Antibody Fv design against the YdaS antitoxin

The target was the YdaS antitoxin of the YdaST toxin-antitoxin system from Gammaproteobacteria.

Target sequence: MNSMKELISCLDGGVPTAANVCRVSVRAVYKWIEKNRLPRTEYTNETTYAKELEAASNGSVRASDFLQQTKHKQSA

Starting Fv, numbered sequentially along each chain: VH: EVQLVESGGGLVQPGRSLRLSCTTSGFTSNFPAASWFRQAPGKGLEWVGFILTSPFRVTAEYAAFVKGRFTISRDDSRSIAYLQMTSLKPEDTAVYYCSRSKPGIGGFAYWGQGTLVTVSS VL: DILMTQTPLSLSVTPGQPASISCKSSQSLQFLPNYLLLYWYLQKPGQSPQLLIYEGSNRFSGVPERFSGSGSGTDFTLKIRRVEAEDVGVYYCMQNWQFPLTFGQGTKVEIK

Predicted complex (target, then binder):
Amino acid sequence: MNSMKELISCLDGGVPTAANVCRVSVRAVYKWIEKNRLPRTEYTNETTYAKELEAASNGSVRASDFLQQTKHKQSA
Amino acid sequence: EVQLVESGGGLVQPGRSLRLSCTTSGFTSNFPAASWFRQAPGKGLEWVGFILTSPFRVTAEYAAFVKGRFTISRDDSRSIAYLQMTSLKPEDTAVYYCSRSKPGIGGFAYWGQGTLVTVSS
Amino acid sequence: DILMTQTPLSLSVTPGQPASISCKSSQSLQFLPNYLLLYWYLQKPGQSPQLLIYEGSNRFSGVPERFSGSGSGTDFTLKIRRVEAEDVGVYYCMQNWQFPLTFGQGTKVEIK
Repeated sequence: MNSMKELISCLDGGVPTAANVCRVSVRAVYKWIEKNRLPRTEYTNETTYAKELEAASNGSVRASDFLQQTKHKQSA
Repeated sequence: EVQLVESGGGLVQPGRSLRLSCTTSGFTSNFPAASWFRQAPGKGLEWVGFILTSPFRVTAEYAAFVKGRFTISRDDSRSIAYLQMTSLKPEDTAVYYCSRSKPGIGGFAYWGQGTLVTVSS
Repeated sequence: DILMTQTPLSLSVTPGQPASISCKSSQSLQFLPNYLLLYWYLQKPGQSPQLLIYEGSNRFSGVPERFSGSGSGTDFTLKIRRVEAEDVGVYYCMQNWQFPLTFGQGTKVEIK
């Protein structure tokens, strides 16, 4: 169970806490949840959100968990 | 078992200061965040603020009624959070709670018993 | 700030009868169909708040099945199917969409 929603929920206070920790808007964090991934800048090493979130969880979730790619939706 | 215990409440005169403590136990790792709530007698619940301390930065948010009078801090080594209150007013009279959310649900599931602060004029 | 408005503010119920509490937010708390940043708490007389419902409709551990939460967008409801004496207290809705976290005014539930 490694969805972005679940990972963010492991922070004390959830989405508002994540937004504050990363110095982004709550809208940005909700977009991460919707897309089930961090923004492109994280994957180009322009931002350090995954490490910031790991630290905010005191290591209870790992930066690699936030960077883990999700499987694409399958046709039914 | 997760426990939160507030302490430091009491009777104080307007304009004075008081420091509340929140001691936590039963968590598997050090506790980087602290959230405070309050409830005036016969009134509803209010969020006071939160702090989170990490190697990257200290982040904090406060309710508007605080107006710089309250500061939340943590002793990272002891799993203790503090609520430093200054310039206390009669309207600050309340039971003060610390609380934590439960991982995975995003809601505040763990609450202490509260500590009463009475500011009498 | 997100304003949370509860109705009614007080409710007197005959034991075994249903109770319904409404909560309305000043902006949508629903991001995805299954992601609703609304929480319900019960504060029994002389006790600390206890979490009842998280994310709009999920019962927290140990909460009896007679409690249910529903709603979407800006309108939310907590229902107690058959009120028992132990259900007396003040019920609060809370939003965790953004800081500052805000609560409804509370609904006091009493037994007739």

All structures and binding outcomes here are computational estimates, and none has been measured.

Step 1. Changing R to L at position 100 of VH was predicted to be strongly deleterious. In the starting design, this CDR-H3 arginine lay against target D12 and formed a salt bridge with it. With leucine, the complex could not be modelled with confidence. Leucine has no charge to offer a carboxylate, so losing the ion pair was the likely cause. The starting design remained the current lead.

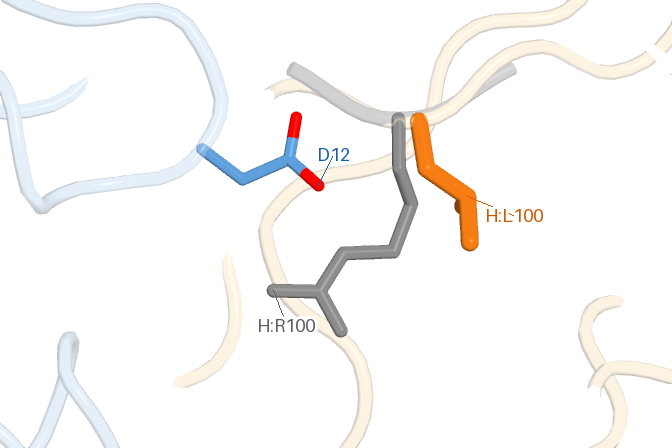
VH R to L at position 100 near target D12, with the variant laid onto the earlier pose, the old side chain gray, the new one orange and target residues blue. These views use one predicted model apiece and draw its polar contacts as dashes; the discussion ignores those that don't recur across predictions.

Step 2. Two edits, F to A at position 31 of VH and Q to V at position 98 of VL, were together predicted to be highly deleterious. VH F31 in CDR-H1 had only grazed target D12 and N58, while VL Q98 in CDR-L3 had rested on target V26. No reliable binding arrangement emerged for the variant. The phenylalanine may have supported its own loop, but the effects of the two edits could not be separated. Both were dropped.

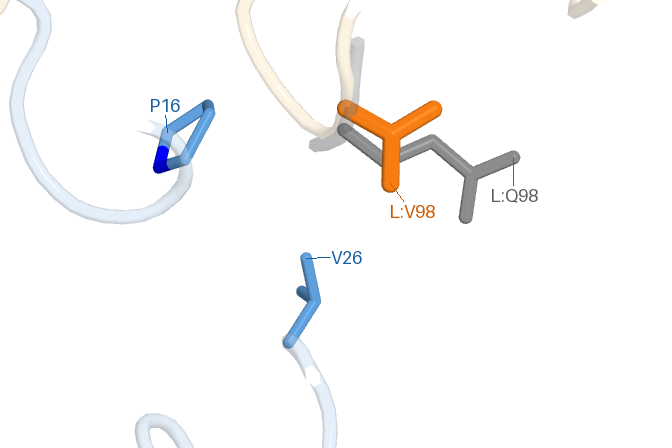
VL Q to V at position 98, shown with target P16 and V26.

Step 3. The edit L to I at position 37 of VL was predicted to be neutral. This CDR-L1 residue packed against the ring of target Y30 both before and after. Leucine and isoleucine offer similar hydrophobic surfaces, and the contact appeared indifferent to where the side chain branched. The current lead kept leucine.

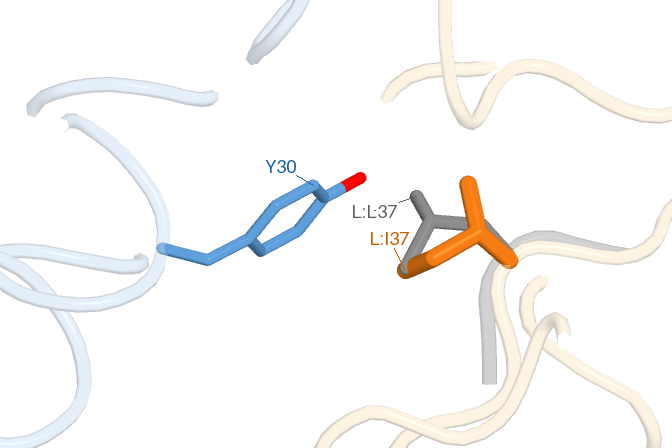
VL L to I at position 37 beside target Y30.

Step 4. Replacing F with Y at position 108 of VH was predicted to be beneficial. The CDR-H3 phenylalanine had made only marginal contact with target D12 and G13, whereas tyrosine settled against G13. Glycine leaves the target's backbone exposed, and the slightly longer, more polar side chain probably fitted this loop better, although no new hydrogen bond was seen. This variant became the current lead.

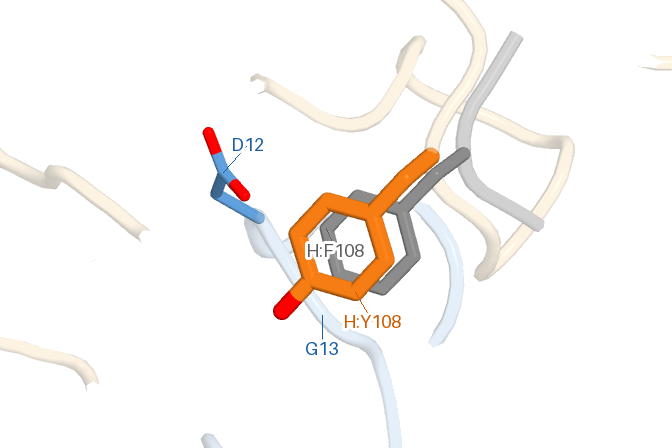
VH F to Y at position 108, with target D12 and G13.

Step 5. Combining R to Y at position 100 of VH with F to V at position 31 of VL gave a variant in which the change was predicted to be strongly deleterious. VH R100 had been paired with target D12, and VL F31 in CDR-L1 had covered target Y30, I33 and E34. The variant could not be placed confidently on the target. Removing the charge echoed step 1 and may have been enough, leaving the effect of valine unknown. Neither edit was kept.

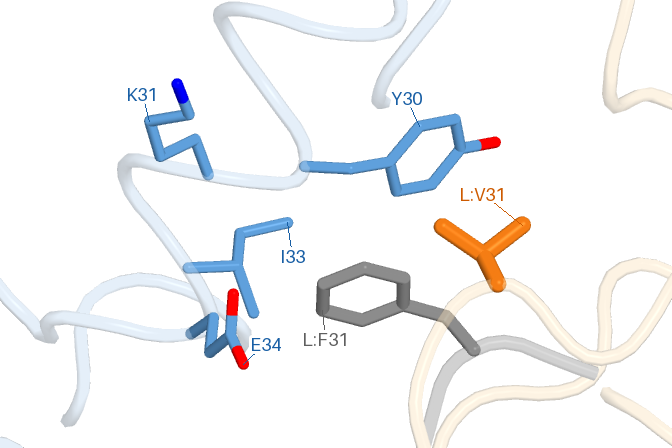
VL F to V at position 31, with the variant laid onto the earlier pose near target Y30, K31, I33 and E34.

Step 6. A neutral result was predicted for A to I at position 33 together with F to Y at position 56, both in VH. Residue 33 in CDR-H1 still touched target D12, and the CDR-H2 ring at 56 still lay along target K51, E52 and A55. Nearby, VH F50 shifted its contact from target T17 to N20. The extra bulk and the added hydroxyl apparently found no new partners, and the current lead was unchanged.

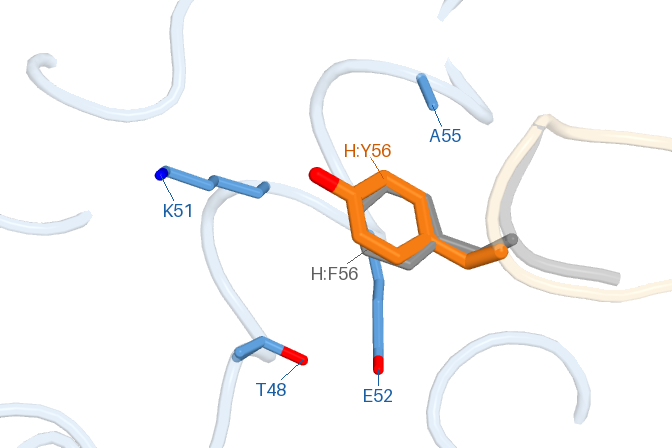
VH F to Y at position 56, alongside target T48, K51, E52 and A55.

Step 7. On its own, R to Y at position 100 of VH was predicted to be severely deleterious. The salt bridge to target D12 disappeared, and tyrosine hardly reached that residue. This edit was therefore sufficient to account for step 5. Since both an aliphatic and an aromatic replacement fared badly, the position seemed to need arginine's positive charge more than mere bulk. Arginine stayed.

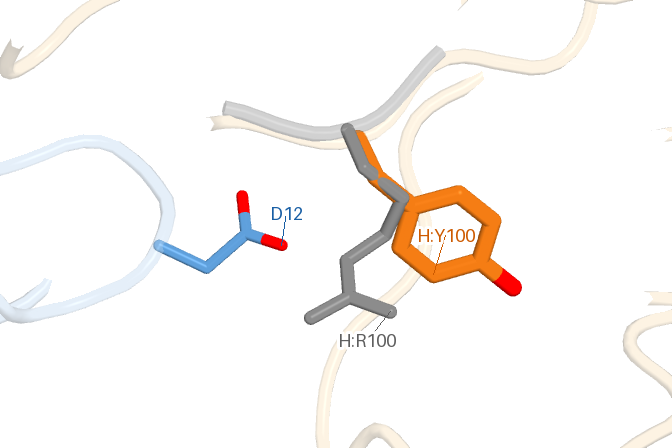
VH R to Y at position 100, next to target D12.

Step 8. The pairing of S to Y at position 54 of VH and F to I at position 99 of VL was predicted to be very deleterious. VH S54 in CDR-H2 had sat against target A55, and VL F99 in CDR-L3 against target P16 and N20. The modelled placement of the variant was too uncertain to read contacts from. Tyrosine may have crowded the target helix, or isoleucine may have lacked the flat face that suits packing on proline. Both edits were discarded.

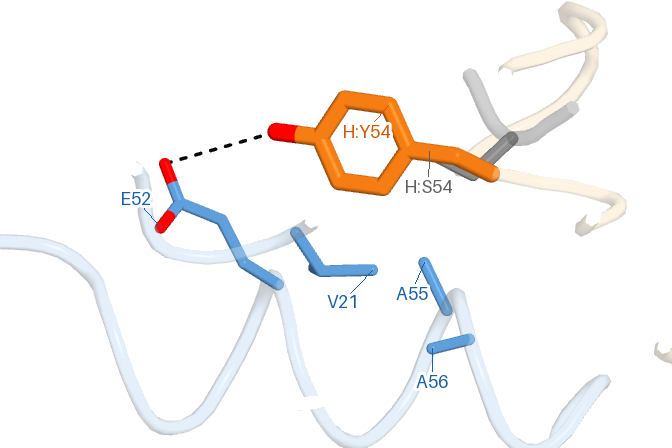
VH S to Y at position 54, with target V21, E52, A55 and A56.

Step 9. Two adjacent VH edits, P to F at position 103 and G to D at position 104, were predicted to be strongly deleterious. The contacts did not explain this: F103 kept the proline's contact with target C10 and also reached target S60, while D104 preserved the backbone hydrogen bond to target S9. Proline and glycine both have unusual backbone preferences, so replacing them may have strained the tip of CDR-H3. The current lead retained both.

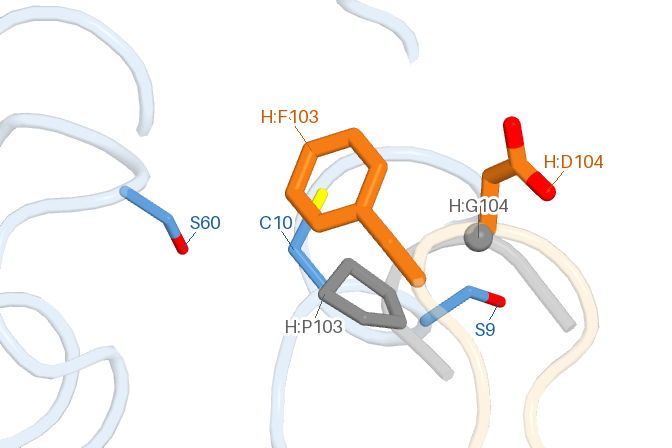
VH P to F at position 103 and G to D at position 104, near target S9, C10 and S60.

Step 10. In VL, L to S at position 37 and W to Y at position 97 were jointly predicted to be beneficial. Serine replaced leucine's packing on target Y30 with a hydrogen bond. Y97 in CDR-L3 still lay against Y30, though the backbone hydrogen bond made by W97 was gone. CDR-L1 also adjusted: VL F31 left target E34 and gained R27 and K31, and VL L32 met target I33. Smaller side chains may have let the loops settle around this helix, but neither edit could be credited alone. Both entered the current lead.

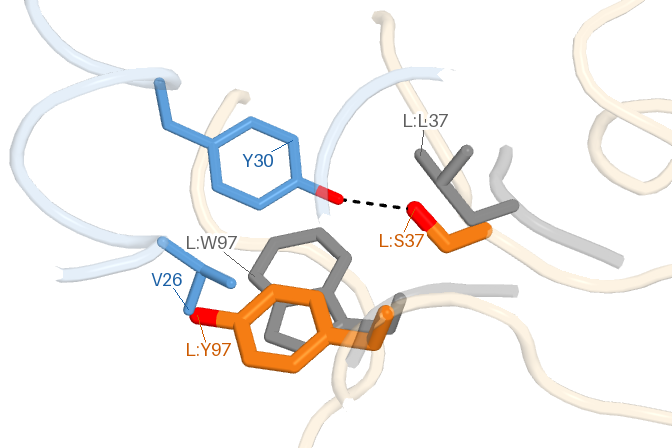
VL W to Y at position 97 and L to S at position 37, with target V26 and Y30.

Step 11. Changing E to D at position 55 of VL was predicted to be deleterious. Both versions of this CDR-L2 residue formed a salt bridge with target K5, so no lost contact explained the result. Aspartate is one methylene shorter and may have reached the lysine with poorer geometry. Glutamate was retained.

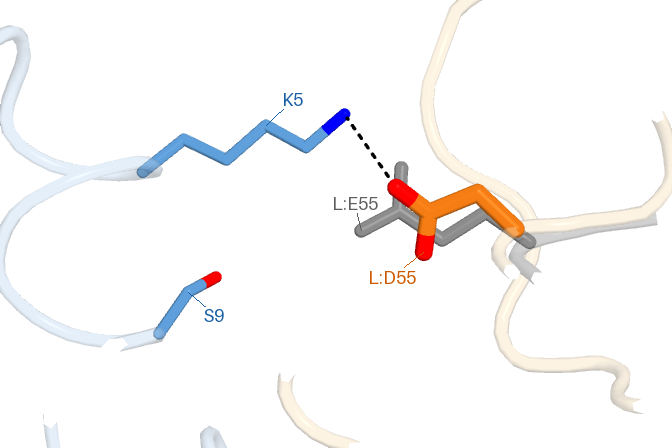
VL E to D at position 55, shown with target K5 and S9.

Step 12. For N to S at position 30 of VH, the effect was predicted to be neutral. This CDR-H1 residue hydrogen bonded to target N58 through its backbone in both designs. A main-chain bond can survive a change of side chain, which probably explained the tolerance. The edit was not adopted at this step.

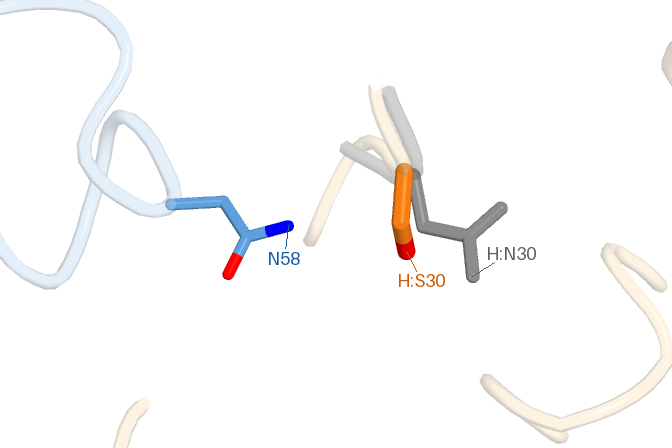
VH N to S at position 30, beside target N58.

Step 13. N to S at position 30 of VH, now with G to I at position 107 of VH, was predicted to be beneficial. S30 bonded to target N58 through its side chain instead of its backbone. Residue 107 made no lasting target contact as either glycine or isoleucine, but its neighbour VH G106 gained a main-chain hydrogen bond to target S9, and VH P103 moved off target C10. Because serine alone had been neutral, the gain pointed to I107, alone or in combination, perhaps through reshaping CDR-H3. The current lead took both edits.

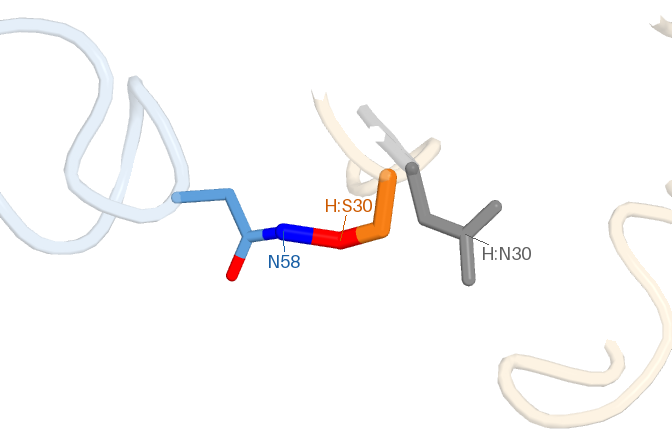
VH N to S at position 30 in the double variant, with target N58.

Step 14. The edits G to E at position 106 of VH and Y to H at position 97 of VL were predicted to be highly deleterious as a pair. VH E106 merely touched target S9, losing the glycine's backbone hydrogen bond. VL H97 stayed against target Y30 and added a hydrogen bond to it. The contacts made glutamate the more likely cause, since a large charged side chain could hold the backbones apart, but it was not tested alone. Neither edit was carried forward.

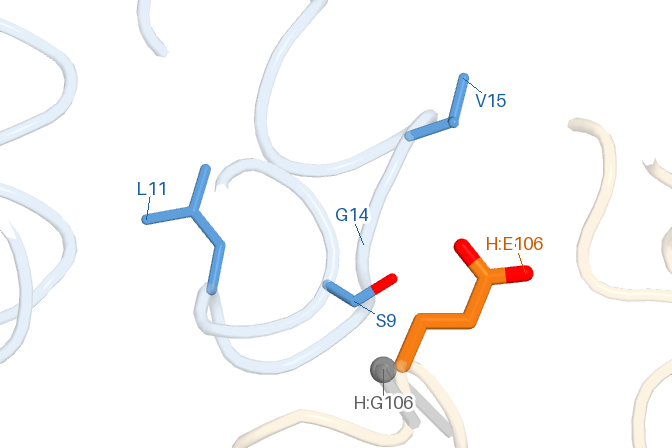
VH G to E at position 106, among target S9, L11, G14 and V15.

Step 15. Making L to G at position 32 and Y to W at position 97, both in VL, was predicted to be neutral. Glycine gave up the leucine's contacts with target Y30, I33 and E34, while tryptophan covered target V26 as well as Y30. VL F31 and Y35 picked up target E34. However, VL Y35 lost target V15, VL Q98 lost V26, and VL S37 no longer bonded to Y30. Gains and losses may have cancelled, and the current lead stood.

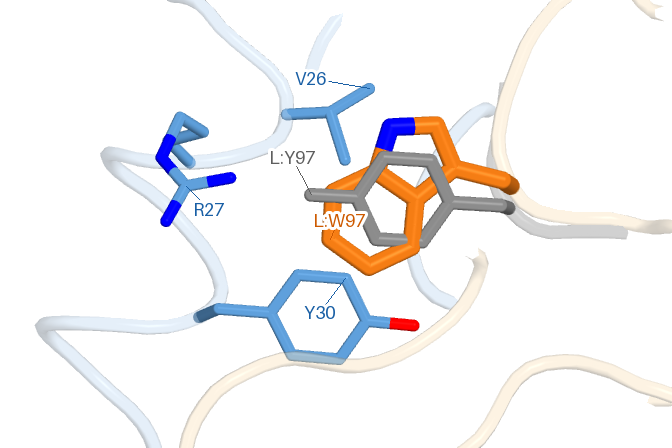
VL Y to W at position 97, with target V26, R27 and Y30.

Step 16. Together, F to S at position 31 and Y to L at position 97 of VL were predicted to be neutral. S31 lost the ring's contacts with target R27 and K31 but still touched target Y30 and formed a hydrogen bond with it. L97 also packed against Y30, while VL L32 no longer did. The new bond may have offset the lost surface, and neither position appeared strictly to need a ring. The edits were not kept.

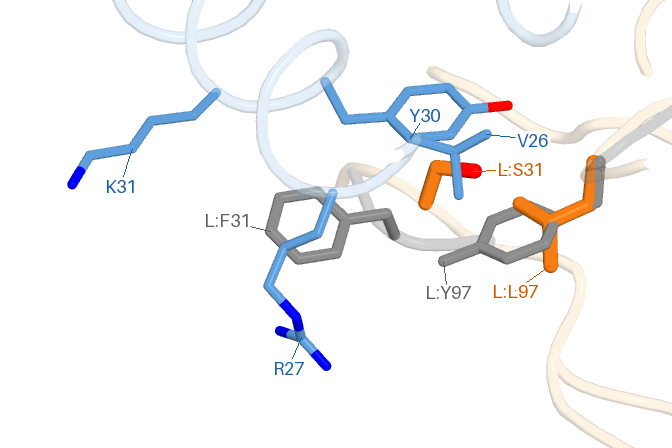
VL Y to L at position 97 and F to S at position 31, near target V26, R27, Y30 and K31.

Step 17. The edit S to G at position 29 of VH was predicted to be neutral. The CDR-H1 serine had only brushed target N58, and glycine made no consistent contact. At the rim of the interface there was probably little to lose, and the current lead kept serine.

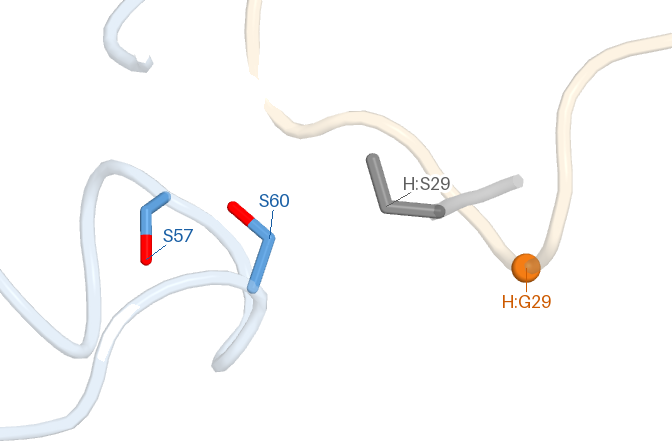
VH S to G at position 29, shown with target S57 and S60.

The best design overall came from step 13 and was predicted to bind far better than the start, with a confidently modelled interface. It carried N to S at position 30, G to I at position 107 and F to Y at position 108 in VH, plus L to S at position 37 and W to Y at position 97 in VL.

Final Fv: VH: EVQLVESGGGLVQPGRSLRLSCTTSGFTSSFPAASWFRQAPGKGLEWVGFILTSPFRVTAEYAAFVKGRFTISRDDSRSIAYLQMTSLKPEDTAVYYCSRSKPGIGIYAYWGQGTLVTVSS VL: DILMTQTPLSLSVTPGQPASISCKSSQSLQFLPNYLSLYWYLQKPGQSPQLLIYEGSNRFSGVPERFSGSGSGTDFTLKIRRVEAEDVGVYYCMQNYQFPLTFGQGTKVEIK

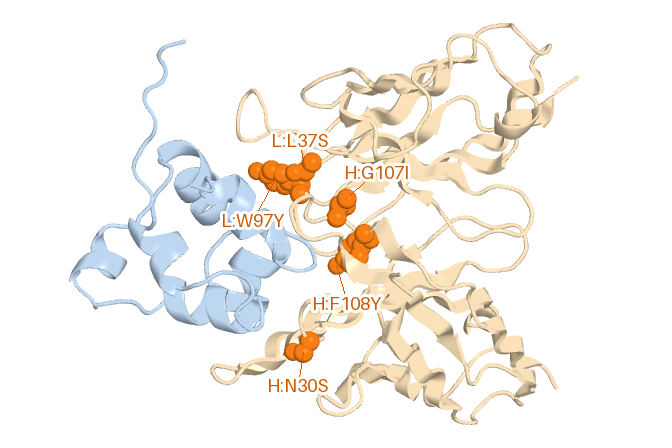
The whole final complex, with the target pale blue, the binder pale orange and side chains that differ from the start as orange spheres.

The predictions favored a CDR-H3 fitted closely to the target from S9 to G13. That meant glycines at VH 104 and 106 for backbone bonds to S9, VH S101 bonding to D12 and G13, tyrosine at VH 108 against G13, and isoleucine behind the contact surface at VH 107. They also favored arginine at VH 100, although its salt bridge to D12 was not among the final model's steady contacts.

Target Y30 was best served by a cluster of VL side chains: F31, L32, Y35 and Y97 for packing, and S37 for a hydrogen bond. This patch tolerated several substitutions. Target K5 preferred glutamate to aspartate at VL 55. CDR-H2 covered the other flank, with L52 on target V21 and A56, a ring at 56 along target K51 to A55, and R57 paired with target E52, though L52 and R57 were never varied.

The clearest edits to avoid were uncharged replacements at VH 100 and a shorter acid at VL 55. With less certainty, because they were tested only in pairs, the predictions also disfavored larger residues at VH 54, 103, 104 and 106, and the loss of VH F31, VL Q98 or VL F99.